# Minibinder mutations against a DUF1616 domain-containing protein

A loop proline, its ring ringed by binder side chains, marks this site on the DUF1616 domain-containing protein from Candidatus Nomurabacteria. All structures and effects on binding here are computed, not measured, and reflect how a prediction model judges the interface.

Target sequence: MMVNIMLKVNFFHICENAILESGTNNVSLINIFENINANNFPAIHPVLRIVVGLENKNPGIYDVELVFLDEKAEILKIPAKVTIGTNGKGNWVHKIISYPIPRELTHQIKLNYEGKTIYTGYLTINNK

Starting binder, 64 residues: IKVLPYSELDEFLKELEKELRKKGLKPSLVEVPEDDGDKAIFVFVFDEENNVIDAYVFVKRRRR

The predicted pose of the binder on its target:
Amino acid sequence: MMVNIMLKVNFFHICENAILESGTNNVSLINIFENINANNFPAIHPVLRIVVGLENKNPGIYDVELVFLDEKAEILKIPAKVTIGTNGKGNWVHKIISYPIPRELTHQIKLNYEGKTIYTGYLTINNK
Amino acid sequence: IKVLPYSELDEFLKELEKELRKKGLKPSLVEVPEDDGDKAIFVFVFDEENNVIDAYVFVKRRRR
Repeated sequence: MMVNIMLKVNFFHICENAILESGTNNVSLINIFENINANNFPAIHPVLRIVVGLENKNPGIYDVELVFLDEKAEILKIPAKVTIGTNGKGNWVHKIISYPIPRELTHQIKLNYEGKTIYTGYLTINNK
Repeated sequence: IKVLPYSELDEFLKELEKELRKKGLKPSLVEVPEDDGDKAIFVFVFDEENNVIDAYVFVKRRRR
């Protein structure tokens, strides 16, 4: 019998900055946002971080994938490794400098595990 | 801002690859269609943990 180990997403945020505290794995979130304004496309947003709280009863390293899309195209696909500790928690900060914005369409940010999307975040793009 | 003409891509990549080789890094390219038949070529620089530590975009205009 194959055990299907599910990852639970406790939180998912897009922010300007984030700090993982050494030793405790507590995370501070700085300037959470849900939209970006741009007046010409394609555009580059200077920096953002994706911050995810993950939970599983089994400690270990989990291979995950972030997929960034708008309605018309896949923009960026990022594999990552996230450590879940003995307390069953793993907080993860992923930095993206010069975030790409091809056009004025909402971005979906999909978190995938074992070929399944376990969370979808949204980032609205406004022309202004 | 890092939006550049497509004609500059080859020389830019040559210089970027030279600099990244000193650090053991490589660029990655993704082509994304734009409206009006244009194309955006995104050049990403990843670190060892796959954070994006820099990115540039080159626009290939459809012929008029």

That proline is the target's Pro42. The binder's third strand pairs with the target backbone at Lys95 and Ile97, its second covers target Leu76, Ile78 and Pro100, and its first reaches target Lys72 and Pro102. Each variant mutates the incumbent, the best binder so far, and its mutations are kept only if it takes that place.

## 1. p.Val32Tyr and p.Phe44Tyr

With p.Val32Tyr and p.Phe44Tyr, predicted affinity is far lower than for the starting design. Binder Val32 originally rests on target Pro102, and Phe44 on target Leu76 and Pro100. The variant cannot be placed reliably, so neither tyrosine can be singled out.

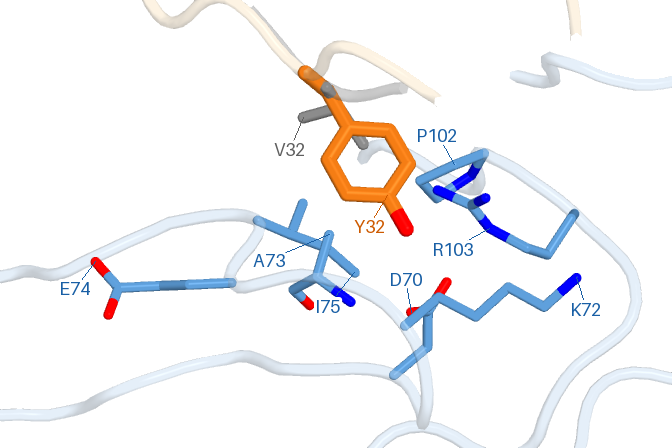
Mutation p.Val32Tyr laid onto the earlier pose, with the old side chain gray, the new one orange and target residues, including Ala73 and Pro102, blue. In every panel, a dashed line is a polar contact in that particular model; the description keeps to bonds found in a majority of the models.

## 2. p.Asp35Tyr and p.Asn51Val

The pair p.Asp35Tyr and p.Asn51Val ranks much worse, with no dependable pose. Tyrosine cannot reproduce the salt bridge from binder Asp35 to target Lys72, nor valine the side-chain hydrogen bond from Asn51 to the target's Lys95 backbone. Either loss could matter.

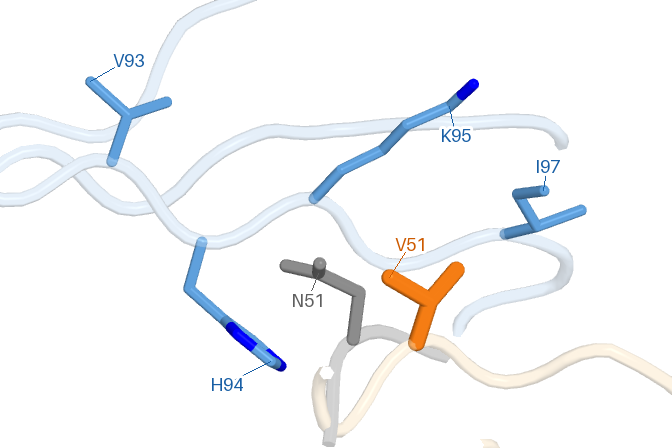
Mutation p.Asn51Val beside target His94, Lys95 and Ile97.

## 3. p.Val3Ile and p.Ala55Val

Combining p.Val3Ile and p.Ala55Val sends computed binding sharply down. In the incumbent, Val3 touches target Pro42 and Ala55 touches target Ser98. Both mutations add bulk, so crowding is plausible, but the new geometry is too uncertain to confirm it.

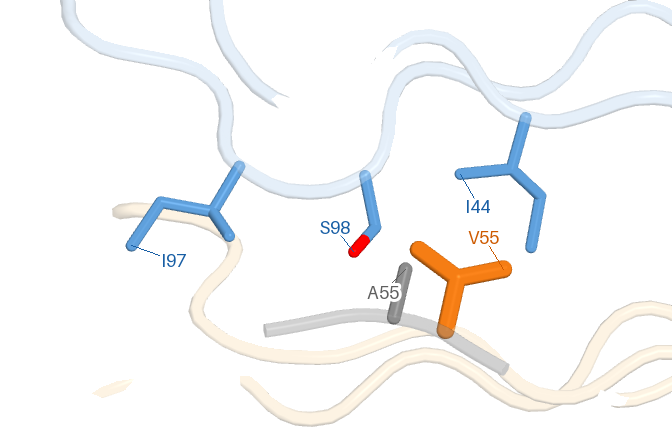
Mutation p.Ala55Val with target Ile44, Ile97 and Ser98.

## 4. p.Phe44Leu

On its own, p.Phe44Leu scores above the starting design and becomes the incumbent. Leucine keeps the contact with target Leu76 and gives up Pro100. Elsewhere, binder Ile1, Val30 and Phe42 gain target Ala43, Ile75 and Pro42 respectively, while binder Pro33 and Glu34 leave target Ala73 and Pro102. A smaller hydrophobic side chain may let the sheet settle differently.

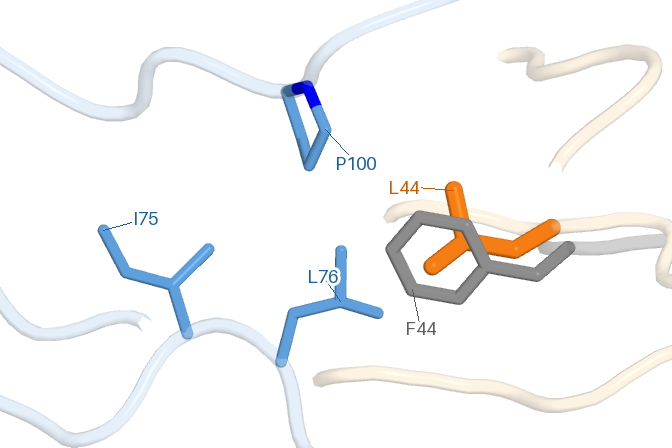
Mutation p.Phe44Leu near target Ile75, Leu76 and Pro100.

## 5. p.Val32Glu and p.Val52His

Together, p.Val32Glu and p.Val52His are strongly disfavored by the calculation, which finds no convincing pose. Binder Val52 pairs its backbone with target Lys95 and Ile97 and lies against Ile96. Histidine may suit that strand poorly, as may a charge beside target Pro102.

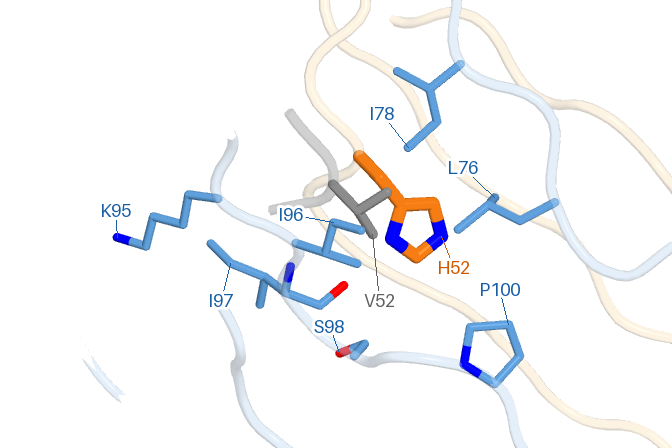
Mutation p.Val52His among target Lys95, Ile96 and Ile97.

## 6. p.Ile1Tyr and p.Ala55Glu

The variant carrying p.Ile1Tyr and p.Ala55Glu scores far below the incumbent, and its placement is unresolved. Binder Ile1 otherwise meets target Ala43, and Ala55 fits against target Ile44 and Ser98, where a long, charged side chain could be costly to bury.

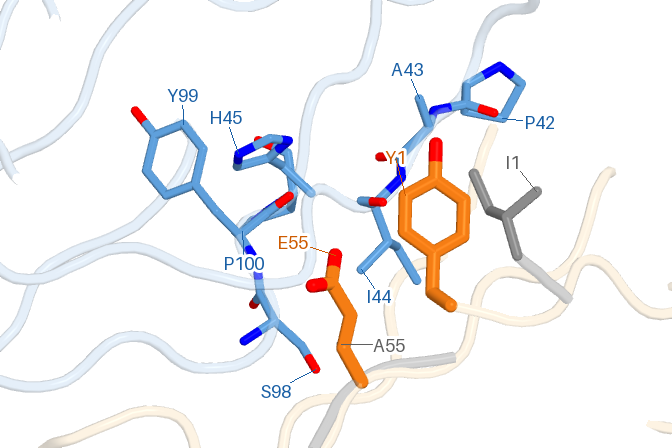
Mutations p.Ala55Glu and p.Ile1Tyr laid onto the earlier pose, near target Ala43, Ile44 and Ser98.

## 7. p.Asn50Ile and p.Asp54Asn

After p.Asn50Ile and p.Asp54Asn, predicted affinity is much lower. Isoleucine cannot supply the hydrogen bond from binder Asn50 to the target's Pro79 backbone. That seems the likelier cause, since binder Asp54 only grazes target Ser98, though no trustworthy pose is available to check.

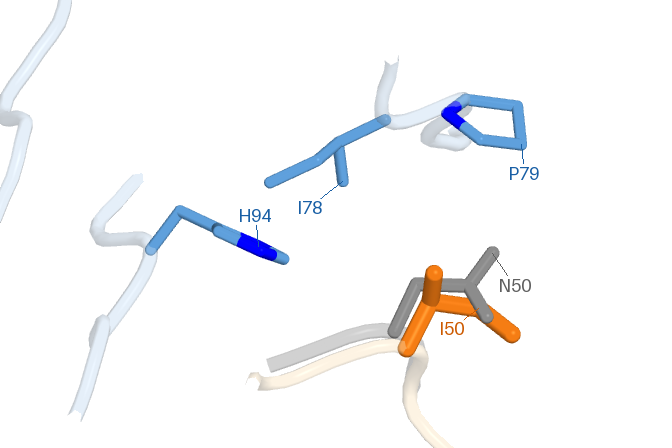
Mutation p.Asn50Ile beside target Ile78, Pro79 and His94.

## 8. p.Ala40Arg and p.Glu49Leu

Introducing p.Ala40Arg and p.Glu49Leu makes the design rank far worse and leaves its docking uncertain. The incumbent's Ala40 sits on target Pro42, whereas Glu49 hardly reaches target His94. Arginine may be too large for the space beside the proline.

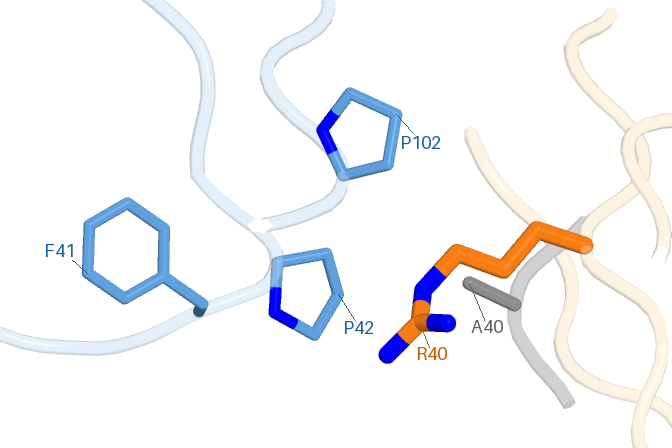
Mutation p.Ala40Arg with target Phe41, Pro42 and Pro102.

## 9. p.Asp35Tyr and p.Phe42Met

With p.Asp35Tyr and p.Phe42Met, computed binding goes down steeply, and no clear pose emerges. The binder loses both the charge that pairs with target Lys72 and the ring that spans target Pro42, Ile44, Pro100 and Pro102. Their effects cannot be separated.

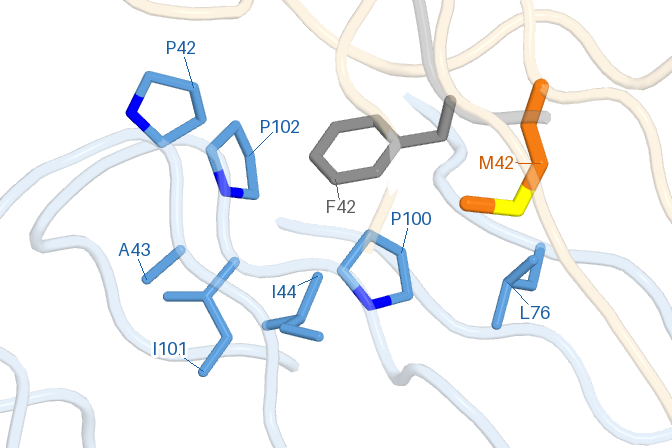
Mutation p.Phe42Met among target Pro42, Ile44, Pro100 and Pro102.

## 10. p.Val32Asp and p.Ala55Val

Mutations p.Val32Asp and p.Ala55Val score far below the incumbent. The complex is poorly defined, but the old contacts suggest two liabilities: a carboxylate against the nonpolar ring of target Pro102, and extra bulk against target Ile44 and Ser98.

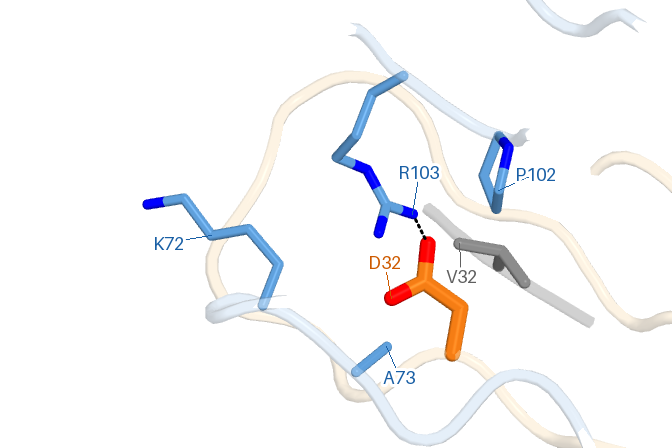
Mutation p.Val32Asp near target Ala73, Pro102 and Arg103.

## 11. p.Ile53Phe and p.Asp54His

The combination of p.Ile53Phe and p.Asp54His is heavily disfavored by the calculation and yields no reliable complex. Binder Ile53 and Asp54 merely brush target Ile97 and Ser98 respectively, so the contacts do not explain the result.

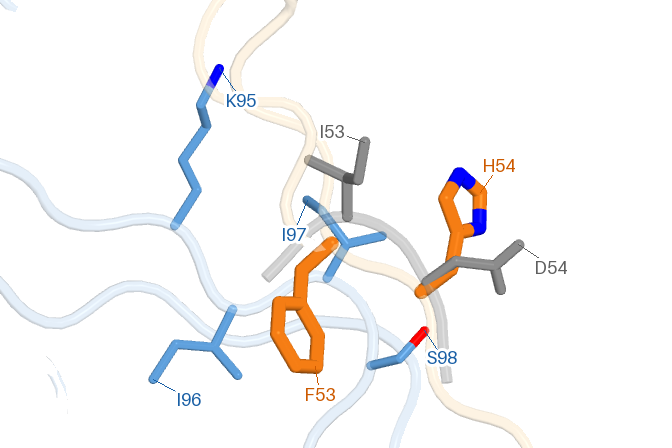
Mutations p.Ile53Phe and p.Asp54His laid onto the earlier pose, beside target Ile97 and Ser98.

## 12. p.Val52Ala and p.Tyr56Gln

For p.Val52Ala with p.Tyr56Gln, predicted affinity is far lower and the pose doubtful. Alanine offers target Ile96 less surface than valine and is less inclined to form a strand, which may weaken the pairing. Binder Tyr56 has only marginal contact with target Ile44.

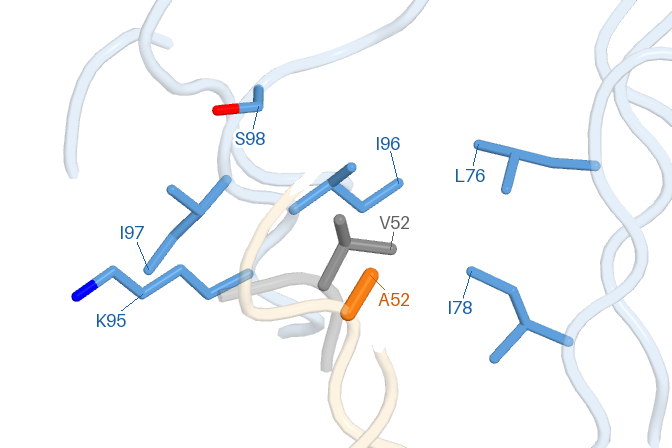
Mutation p.Val52Ala with target Lys95, Ile96 and Ile97.

## 13. p.Asp35Asn and p.Leu44Ser

A binder with p.Asp35Asn and p.Leu44Ser ranks much worse and cannot be positioned with confidence. Asparagine removes the charge facing target Lys72, while serine puts a small polar group where leucine covers target Leu76. Both changes could contribute.

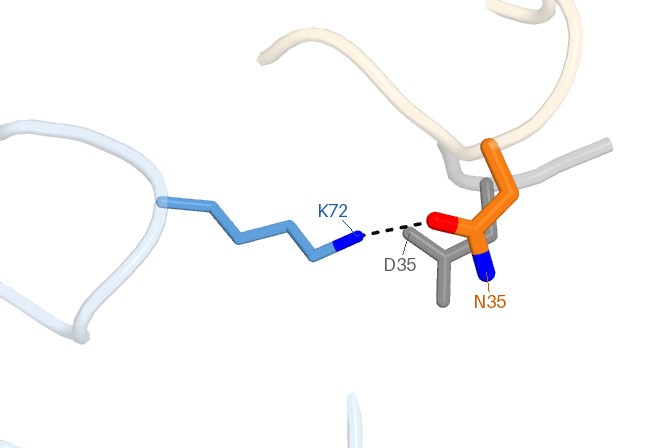
Mutation p.Asp35Asn beside target Lys72.

## 14. p.Val32Tyr and p.Phe46Tyr

With p.Val32Tyr and p.Phe46Tyr, computed binding goes up, and both join Leu44 in the incumbent. Binder Tyr32 keeps target Pro102 and adds Ala73, while Tyr46 stays on target Ile78. Binder Ile1, Val30 and Phe42 lose target Ala43, Ile75 and Ile44 respectively.

The longer reach of Tyr32 may help, although neither mutation is isolated. Its acceptance here suggests that variant 1 suffers from Tyr44, or from that particular pairing.

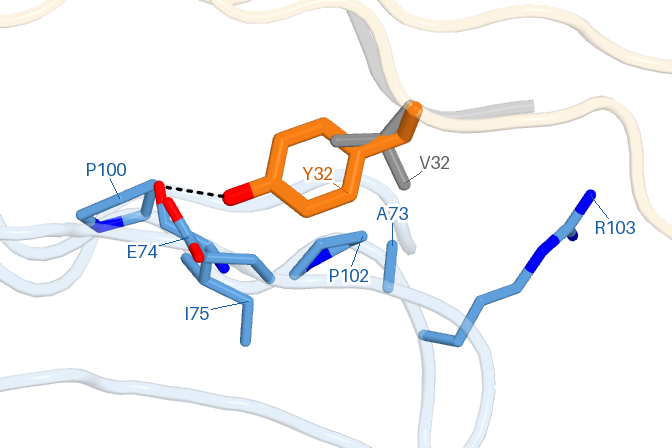
Mutation p.Val32Tyr among target Ala73, Ile75, Pro102 and Arg103.

## 15. p.Phe42Ile and p.Asp54Glu

The pair p.Phe42Ile and p.Asp54Glu scores far below the new incumbent. Binder Ile42 retains target Pro100 but loses Pro42 and Pro102, and position 54 shifts its faint contact from target Ser98 to Ile97. Binder Ala40 and Asn51 also let go of target Pro42 and Lys95, although Arg61 gains a hydrogen bond to the target's Phe41 backbone. Isoleucine seems unable to bridge the prolines as a flat aromatic ring does.

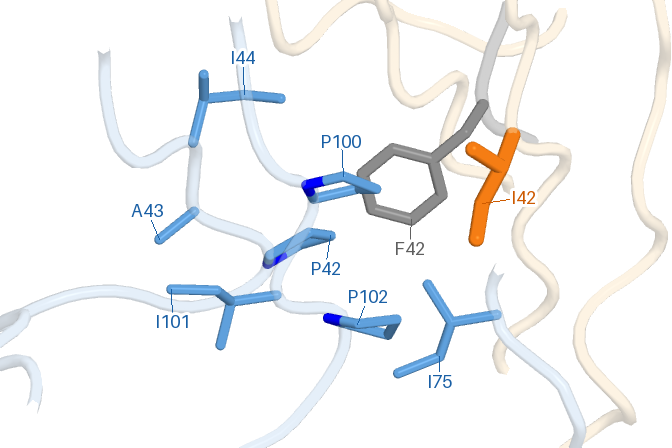
Mutation p.Phe42Ile with target Pro42, Pro100 and Pro102.

## 16. p.Phe42Tyr and p.Ala55Val

Pairing p.Phe42Tyr with p.Ala55Val gives much lower predicted affinity and no credible pose. A hydroxyl may fit badly among target Pro42, Pro100 and Pro102, but valine crowding target Ile44 and Ser98 could equally account for the drop.

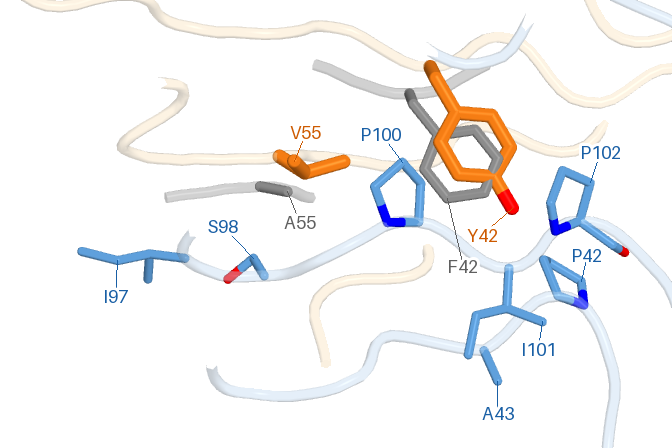
Mutations p.Phe42Tyr and p.Ala55Val near target Pro42, Ser98, Pro100 and Pro102.

## 17. p.Asp35Gly and p.Ala55Val

Jointly, p.Asp35Gly and p.Ala55Val are strongly disfavored by the calculation, leaving the arrangement unclear. In this incumbent, Asp35 forms its salt bridge with target Arg103, which glycine cannot do. Binder Val55 again accompanies a large drop, though never as a lone mutation.

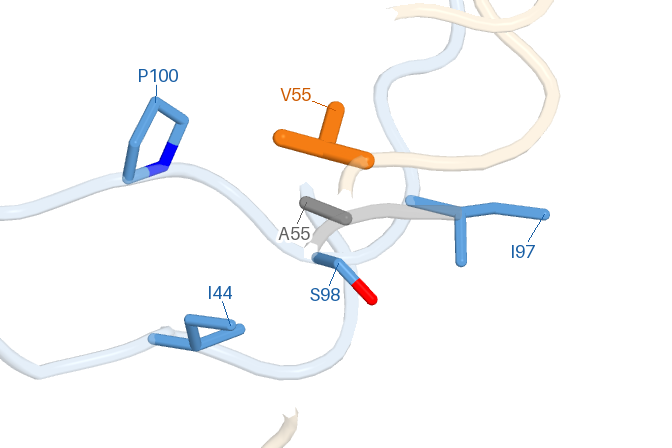
Mutation p.Ala55Val beside target Ile44, Ser98 and Pro100.

## 18. p.Asn50Gly and p.Val52Gln

With p.Asn50Gly and p.Val52Gln, the design ranks far worse and lacks a settled pose. Glycine removes the side chain bonded to target Pro79, and glutamine brings a polar group toward target Ile96. Either might loosen the strand pairing.

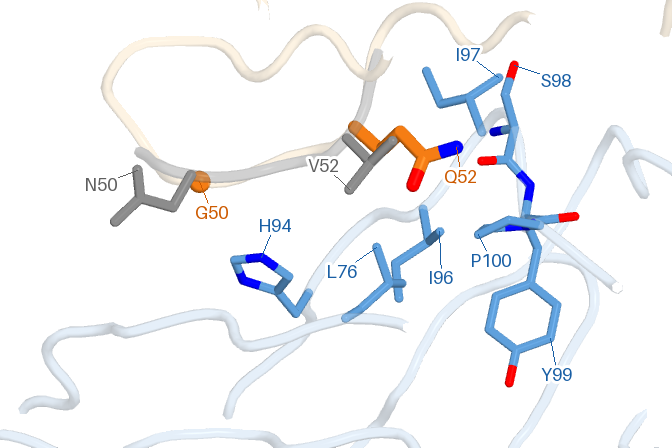
Mutations p.Val52Gln and p.Asn50Gly laid onto the earlier pose, near target His94, Ile96 and Ile97.

## 19. p.Glu11Arg and p.Glu34Leu

After p.Glu11Arg and p.Glu34Leu, predicted affinity is higher, and both are kept. Binder position 11, in the helix, has no lasting target contact before or after. Leu34 just reaches target Pro102 and Arg103, where Glu34 has no stable contact, and binder Phe42 trades target Pro42 for Ile44. These small shifts do not clearly explain the gain.

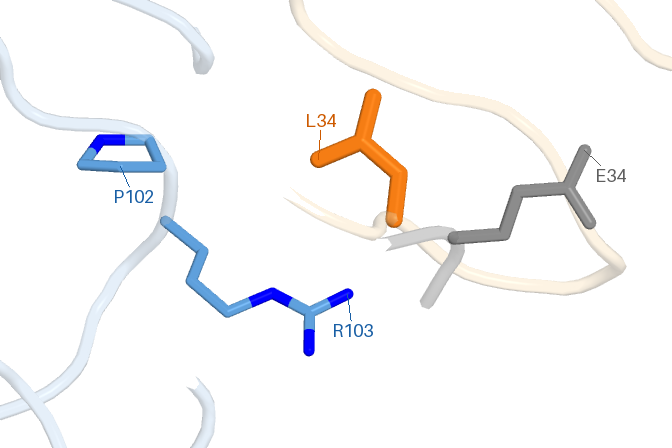
Mutation p.Glu34Leu beside target Pro102 and Arg103.

## The best design and what the predictions favor

Variant 19 is the best overall and ranks far better than the start. It carries p.Glu11Arg, p.Val32Tyr, p.Glu34Leu, p.Phe44Leu and p.Phe46Tyr.

Final sequence: IKVLPYSELDRFLKELEKELRKKGLKPSLVEYPLDDGDKAIFVLVYDEENNVIDAYVFVKRRRR

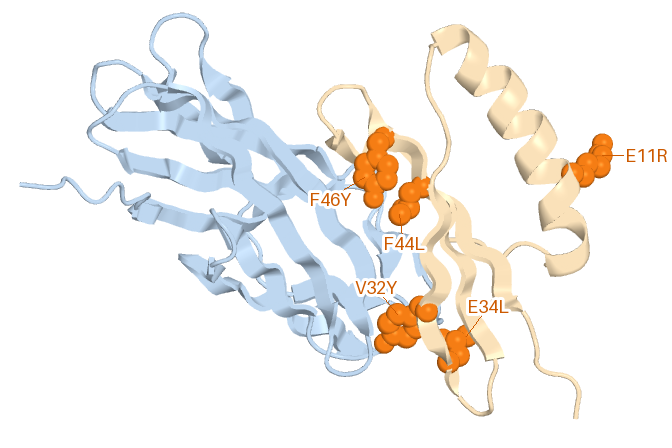
The final complex, with the target pale blue, the binder pale orange and side chains that differ from the start as orange spheres.

The predictions favor a binder strand paired with target Lys95 and Ile97. Along it, Asn50 bonds to the target's Pro79 backbone and Asn51 to its Lys95 backbone, Val52 covers target Ile96, and a small Ala55 fits against target Ile44 and Ser98.

They also favor a largely hydrophobic face: binder Ala40, Val57 and Val59 around target Pro42, aromatic Phe42 across target Ile44, Pro100 and Pro102, Leu44 on target Leu76, and Tyr46 on target Ile78. On the first strand, binder Tyr32 lies against target Ala73, Ile75 and Pro102 and hydrogen-bonds to Asp70, while acidic Asp35 pairs with target Arg103.

Because the losing mutations all come in pairs, what to avoid is less certain. The predictions disfavor binders with an acid at 32, no acid at 35, more bulk at 40 or 55, a hydroxyl at 44, or replacements for Phe42, Asn50 or Val52.